The target is a DUF4198 domain-containing protein from Sphingomonadaceae.

Target sequence: MPALLPLIRGAQRSKFDLLGNATSITTAQPFTVKVLYGGKGLAKTDVTLFREAGFYDGKKVAAELHTDASGKFTVTPPDAGRYLLLARYRDMAPSGAAARYYSYCVTLAFEAM

Starting minibinder: MEDDFFEIVLEELKEIAEEVGLSSEQFEELVEKMRFFFEIPGSSSRFELAIEFGDDGQVEIEPEILQ

Computed backbone of the complex, before any changes:
């Protein structure tokens, strides 16, 4: 039943966990983020940080980050403004699923003060 | 001015669509859903967006506004 997979996949989807820092992101202050898939940290996964202001100098990518063994990485926003975190992950679909694999794109926008 | 983050996400989606073999029609539906999400009032300061691609041609978008 494909209808049941969205409910299960919603609980297992990829996401960024701000580890309690969701309400106070300050420039020049490092904060730790975790990348999750199915509630587990995605180790050794690439994360791209985009800076909105970088659009005007042709350098949209502010940093290329990498998760550690537990799925964590650290961000230090250099300037006030809007940022976007983006990660991609591909997983093999379960045996018997209609798809052979799932490809995920997960983002988190935030503002640093 | 256009939402710069929509353009960034769109570029990434184009790469994924080519990788998984989405048809032009499937990709246009995905872009339409993404445009709708980025036009929702109150989505501007902090949001999370997860997009799932199956190689069977199914695409699911799960936006979440964080605040």
């Amino acid at each position: 039943m494909p209808a049941l997979l969205p409910l299960i996949r919603g609980a297992q989807r990829s996401k960024f966990d701000l580890l309690g820092n969701a309400t106070s992101i300050t420039t020049a202050q490092p904060f730790t983020v975790k990348v999750l898939y199915g509630g587990k940290g995605l180790a050794k996964t690439d994360v791209t940080l985009f800076r909105e202001a970088g659009f005007y100098d042709g350098k949209k990518v502010a940093a290329e980050l990498h998760t550690d063994a537990s799925g964590k990485f650290t961000v230090t926003p250099p300037d006030a403004g809007r940022y976007l975190l983006l990660a991609r992950y591909r997983d093999m679909a379960p045996s018997g699923a209609a798809a052979r694999y799932y490809s995920y794109c997960v983002t988190l926008a935030f503002e640093a003060m | 001015m256009e939402d710069d983050f929509f353009e960034i996400v769109l570029e990434e989606l184009k790469e994924i669509a080519e990788e998984v073999g989405l048809s032009s029609e499937q990709f246009e539906e995905l872009v339409e859903k993404m445009r709708f999400f980025f036009e929702i009032p109150g989505s501007s300061s902090r949001f999370e967006l997860a997009i799932e691609f199956g190689d069977d041609g199914q695409v699911e978008i799960e936006p979440e506004i964080l605040q």

Every structure and binding effect described here is predicted by computation, not measured.

The first mutant swaps L to M at position 49, in the binder's first strand, where the backbone pairs with target T107. Carrying this swap, the binder is predicted to attach more firmly, and the mutant becomes the current lead. M49 keeps the pairing and adds a backbone hydrogen bond to T107, while binder D3 gains a salt bridge to target R82. The flexible methionine may let the strand settle better.

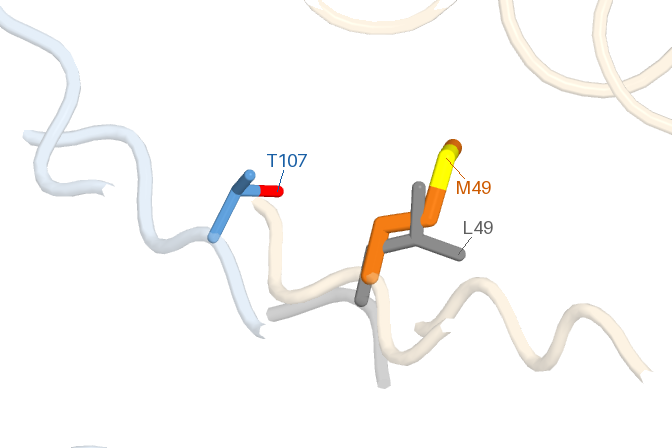
L to M at position 49 beside target T107, with the old side chain gray, the new one orange and target residues blue. Here and below, any dashes link polar atoms that lie close in one sampled model; the description keeps to bonds found in a majority of the models.

Next is F to A at position 47, a strand residue that rests against target L84 and A109 and pairs with the A109 backbone. The computed verdict on binding is unfavorable, so the lead stands. Alanine preserves the backbone pairing but loses both packing contacts, probably leaving a hydrophobic patch uncovered.

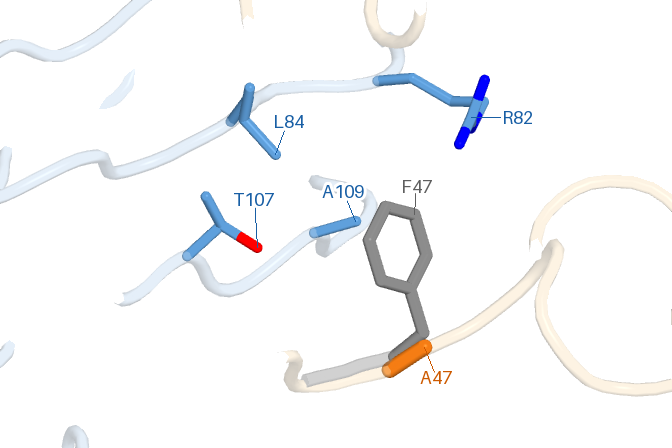
F to A at position 47, with target R82, L84, T107 and A109.

Three swaps now come together: S to R at positions 44 and 45, in a loop, and G to A at position 54, in the strand. The S44 backbone hydrogen-bonds to target R82, while S45 and G54 only graze the target. With all three, predicted affinity rises, and this becomes the current lead. R44 keeps the hydrogen bond, R45 forms a salt bridge with target E111, and A54 meets target Y102. Either new contact could help, but their contributions cannot be separated.

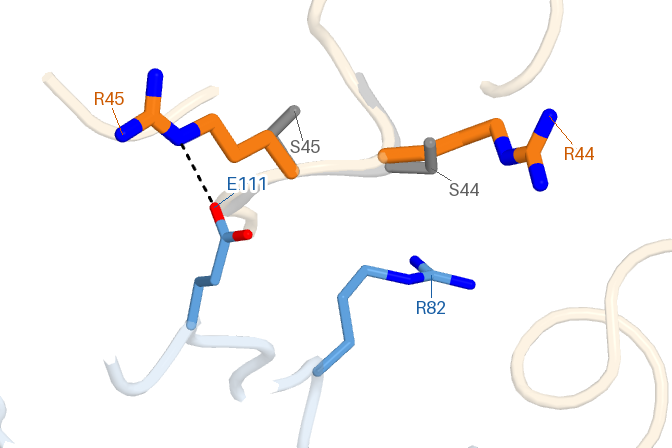
S to R at positions 44 and 45, with target R82 and E111.

The following mutant combines F to W at position 47, over target L84 and A109, with A to T at position 50, which lies loosely near target R13, C105 and V106. The pair strengthens the modelled interaction and is carried forward. W47 retains the phenylalanine's contacts, and T50 hydrogen-bonds to the target S14 backbone and leans on V106. The gain could come from the larger ring, the new hydroxyl or both.

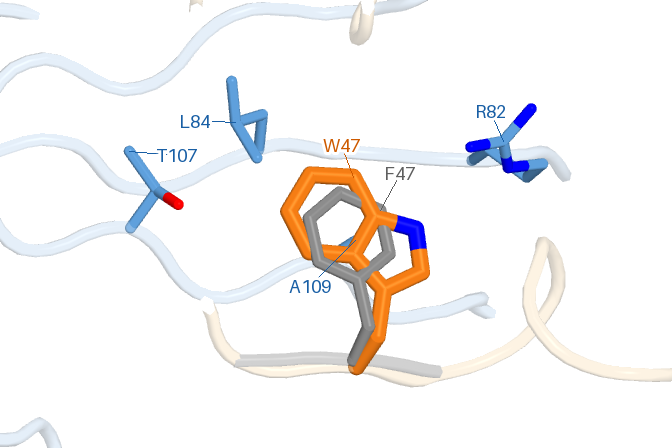
F to W at position 47, with target R82, L84, T107 and A109.

In the first helix, the swap is E to M at position 12, where glutamate lies against target L86 and C105 and forms a salt bridge with R88. Introduced into the current lead, it impairs predicted binding and is dropped. Methionine keeps the packing but cannot pair with the arginine, which suggests that the charge matters.

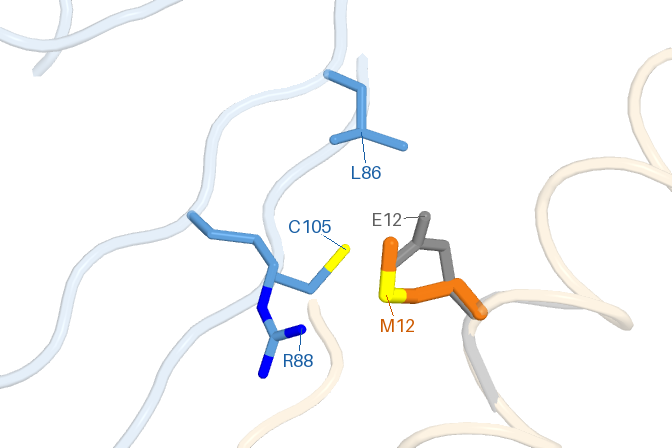
E to M at position 12, with target L86, R88 and C105.

Then come L to M at position 30, in the second helix with no lasting target contact, and A to P at position 54, which touches target Y102. This mutant's predicted affinity drops sharply, and the lead is unchanged. M30 stays clear of the target, and P54 all but loses Y102. Proline lacks an amide hydrogen and fits poorly in strands, making it the likelier cause, though neither swap is tried alone.

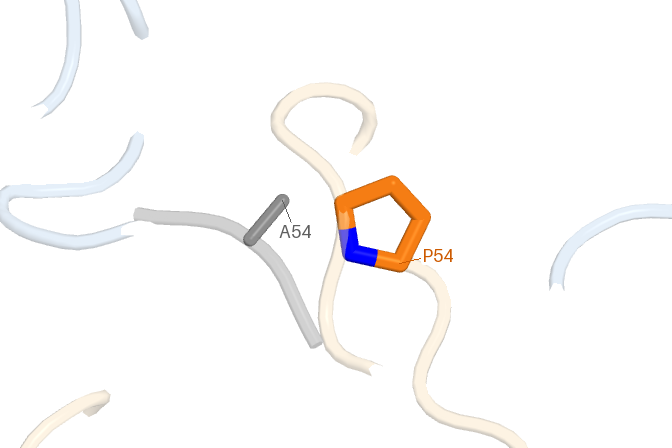
A to P at position 54, with the old binder laid onto the new pose and no target residue near enough to draw.

Two swaps in the first helix follow: D to E at position 4 and E to R at position 15. D4 sits on target F55 near the like charge of target E52, and E15 just brushes target R88. Carrying both, the binder is expected to attach about as firmly, so neither is kept. E4 stays on F55 and escapes the nearby acid, while R15 puts a positive charge beside R88. The effects may cancel, or both may be small.

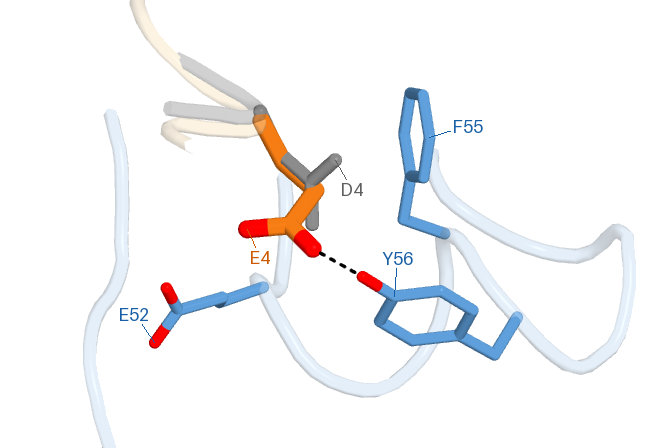
D to E at position 4, with target E52, F55 and Y56.

Another mutant joins D to E at position 4 with F to L at position 5 and E to K at position 29. D4 lies on target F55, its neighbor F5 contacts target E52, F55, R82, Y83 and L84, and E29 makes no stable contact. The computed effect on binding is neutral, and the lead stays. E4 now hydrogen-bonds to target Y56 but remains near the target's E52, L5 keeps all of those contacts except F55, and K29 stays off the interface. Leucine seems an adequate substitute, at least in this company.

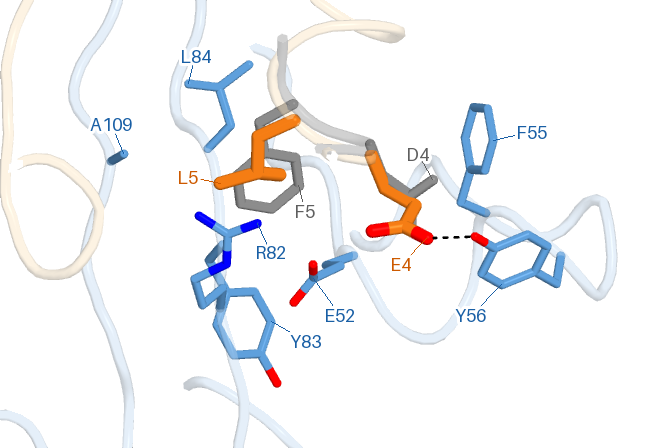
F to L at position 5 and D to E at position 4, with target E52, F55, Y56, R82, Y83, L84 and A109.

In the loop after the first strand, the swap is D to S at position 56, which touches target A99. Predicted affinity holds steady, and the swap is not adopted. Serine contacts target A98 and A99, and since neither offers a charged side chain, the carboxylate is probably dispensable.

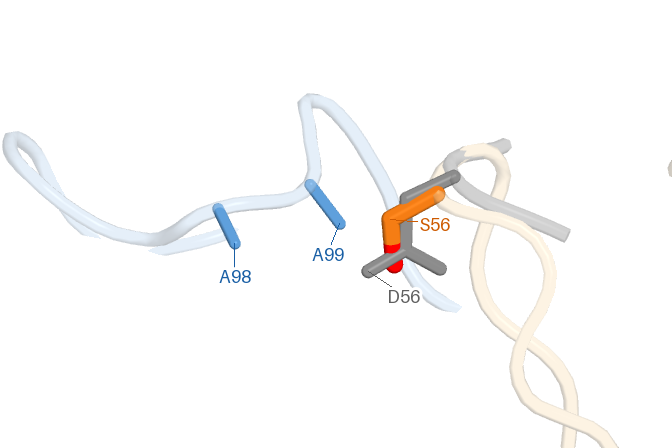
D to S at position 56, with target A98 and A99.

The next mutant has R to F at position 46, W to T at position 47 and E to W at position 52. R46 hydrogen-bonds to the target A22 backbone and touches F110, and W47 covers target L84 and A109. Binder E52 contacts target L7, I8 and Y104, with a hydrogen bond to the I8 backbone. Together the swaps greatly weaken the modelled interaction and are discarded. F46 and W52 find new packing, and W52 hydrogen-bonds to target Y104, but both original hydrogen bonds go, and T47 keeps only its backbone pairing. That echoes the alanine at 47, although all three swaps may contribute.

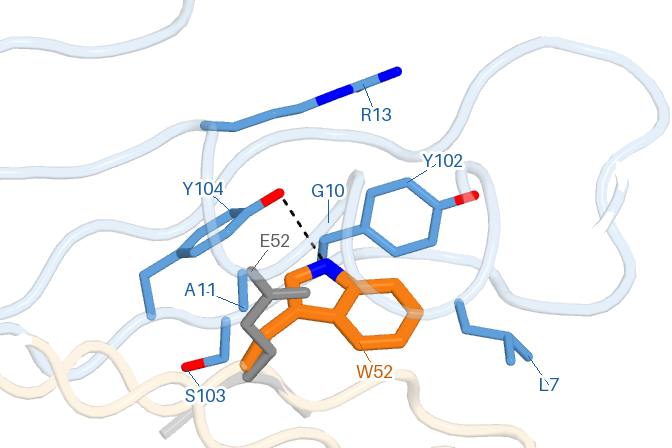
E to W at position 52, with target residues including L7, G10, A11, Y102 and Y104.

D to S at position 56, beside target A99, returns with Q to L at position 58, a second-strand residue with no persistent target contact. In the current lead, this pair severely impairs predicted binding and is set aside. S56 only skims target A98 and A99, and L58 makes no lasting contact. Since the serine alone is neutral, the leucine or the combination is implicated, though their contacts do not show why.

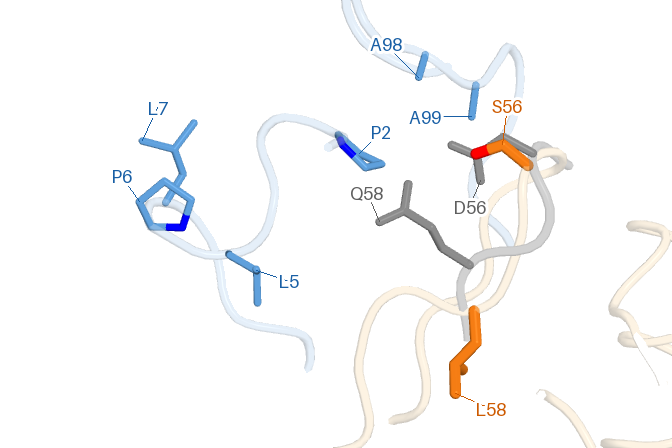
D to S at position 56 and Q to L at position 58, with target residues including L5, L7, A98 and A99.

Back in the first helix, the swap is E to V at position 12, replacing the glutamate that contacts target L86, C105 and R88. The mutant's computed affinity falls steeply, so the glutamate stays. Valine touches L86 and R88 but loses C105 and, like methionine, the salt bridge. Its short, branched side chain also suits helices poorly, which may explain the heavier penalty.

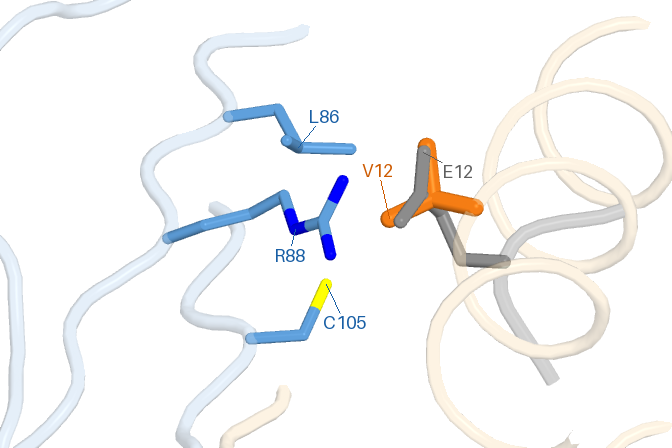
E to V at position 12, with target L86, R88 and C105.

One turn along comes I to L at position 16, which has only glancing contact with target R88 and C105. With leucine, the binder is predicted to attach less firmly, and the lead holds. L16 is just as loosely placed, near target R88, S103 and C105, so its contacts do not explain the loss.

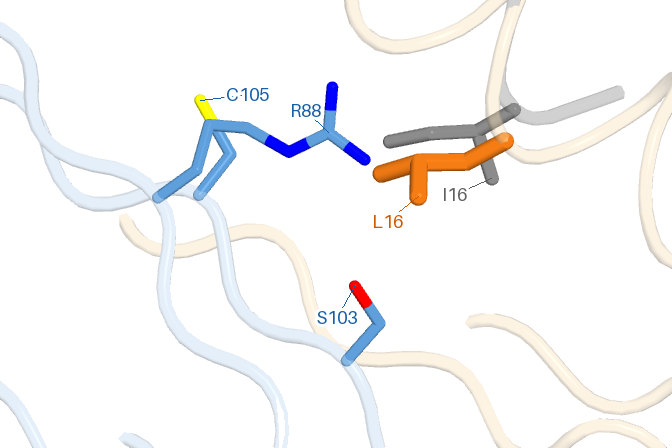
I to L at position 16, with target R88, S103 and C105.

In the strand, the swap is E to M at position 52, where the binder meets target L7, I8 and Y104 and hydrogen-bonds to the I8 backbone. The prediction for binding is neutral, leaving the lead in place. Methionine gives up that bond and L7 but still lies against target I8 and Y104, suggesting that a long side chain serves here even without a charge.

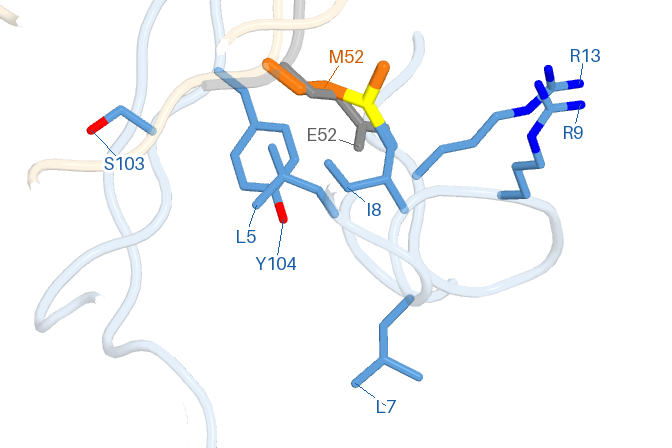
E to M at position 52, with target residues including L7, I8 and Y104.

V to F at position 9, a helix residue just within reach of target T107, is paired with E to Q at position 12, the salt-bridge partner of target R88. With both, expected affinity falls a long way, and neither is retained. F9 packs against target L84 and T107, and Q12 against F50 and L86, but the salt bridge is gone and binder I8 loses L84. The missing charge fits the other mutants at 12, though crowding by the new ring could also contribute.

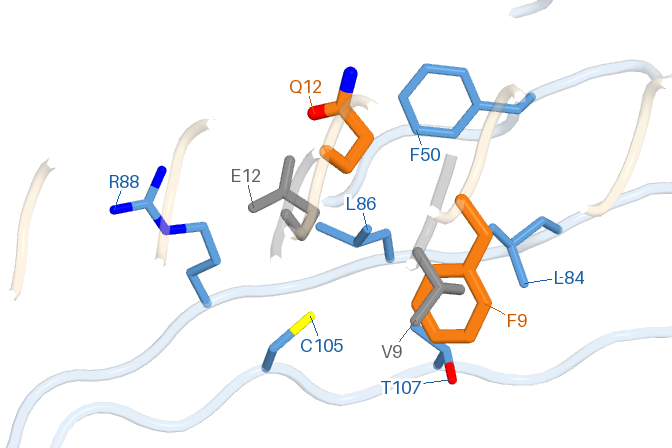
E to Q at position 12 and V to F at position 9, with target F50, L84, L86, R88, C105 and T107.

Next come M to S at position 1, which has no regular target contact, and I to V at position 51, whose backbone pairs with target C105. The two strengthen the predicted interaction, giving a new lead. S1 stays free and V51 keeps the pairing, while binder L13 reaches target C105, I16 reaches R88, and D55 pairs with the Y101 backbone. The smaller valine may let the helix sit closer, but neither swap is isolated.

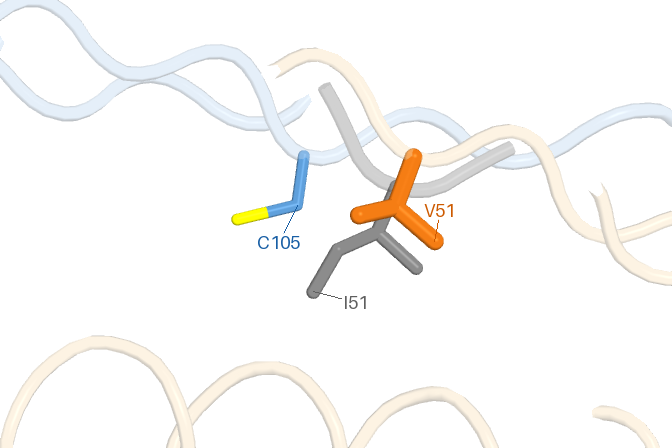
I to V at position 51, with target C105.

That mutant is the best overall, predicted to bind far better than the starting design, with a confidently modelled interface. It carries S1, R44, R45, W47, M49, T50, V51 and A54.

Final sequence: SEDDFFEIVLEELKEIAEEVGLSSEQFEELVEKMRFFFEIPGSRRRWEMTVEFADDGQVEIEPEILQ

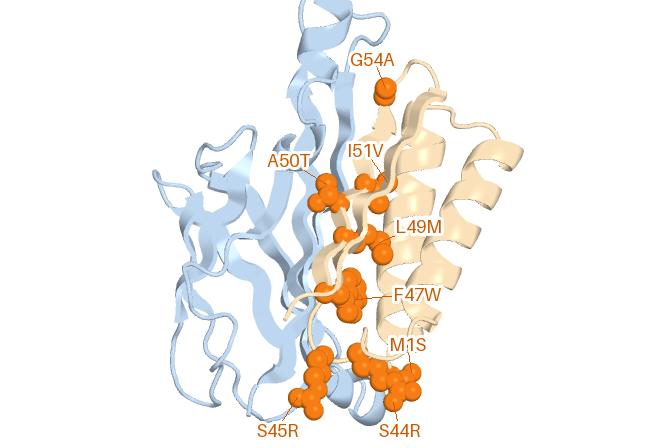
The whole final complex, with the target pale blue, the binder pale orange and side chains that differ from the start as orange spheres.

For this target, the predictions favor a binder strand whose positions 47, 49, 51 and 53 pair with the backbone of target A109, T107, C105 and S103. Position 47 does best with a large aromatic over target L84 and A109, and 49 prefers methionine to leucine. Threonine at 50, valine at 51 and alanine at 54 belong to favored combinations, as do the arginines at 44 and 45, although the salt bridge from 45 is absent in the final model. Alongside the strand, the helix lays hydrophobic residues 5 and 8 against target F55 and L84, and presents glutamates 12, 15 and 19 to target R88. Of these acids, E12 has the clearest support.

Binder positions 4, 52 and 56 look more tolerant. The predictions argue against an uncharged residue at 12, a small one at 47 and leucine at 16, and, on evidence from combined swaps only, against proline at 54 and leucine at 58.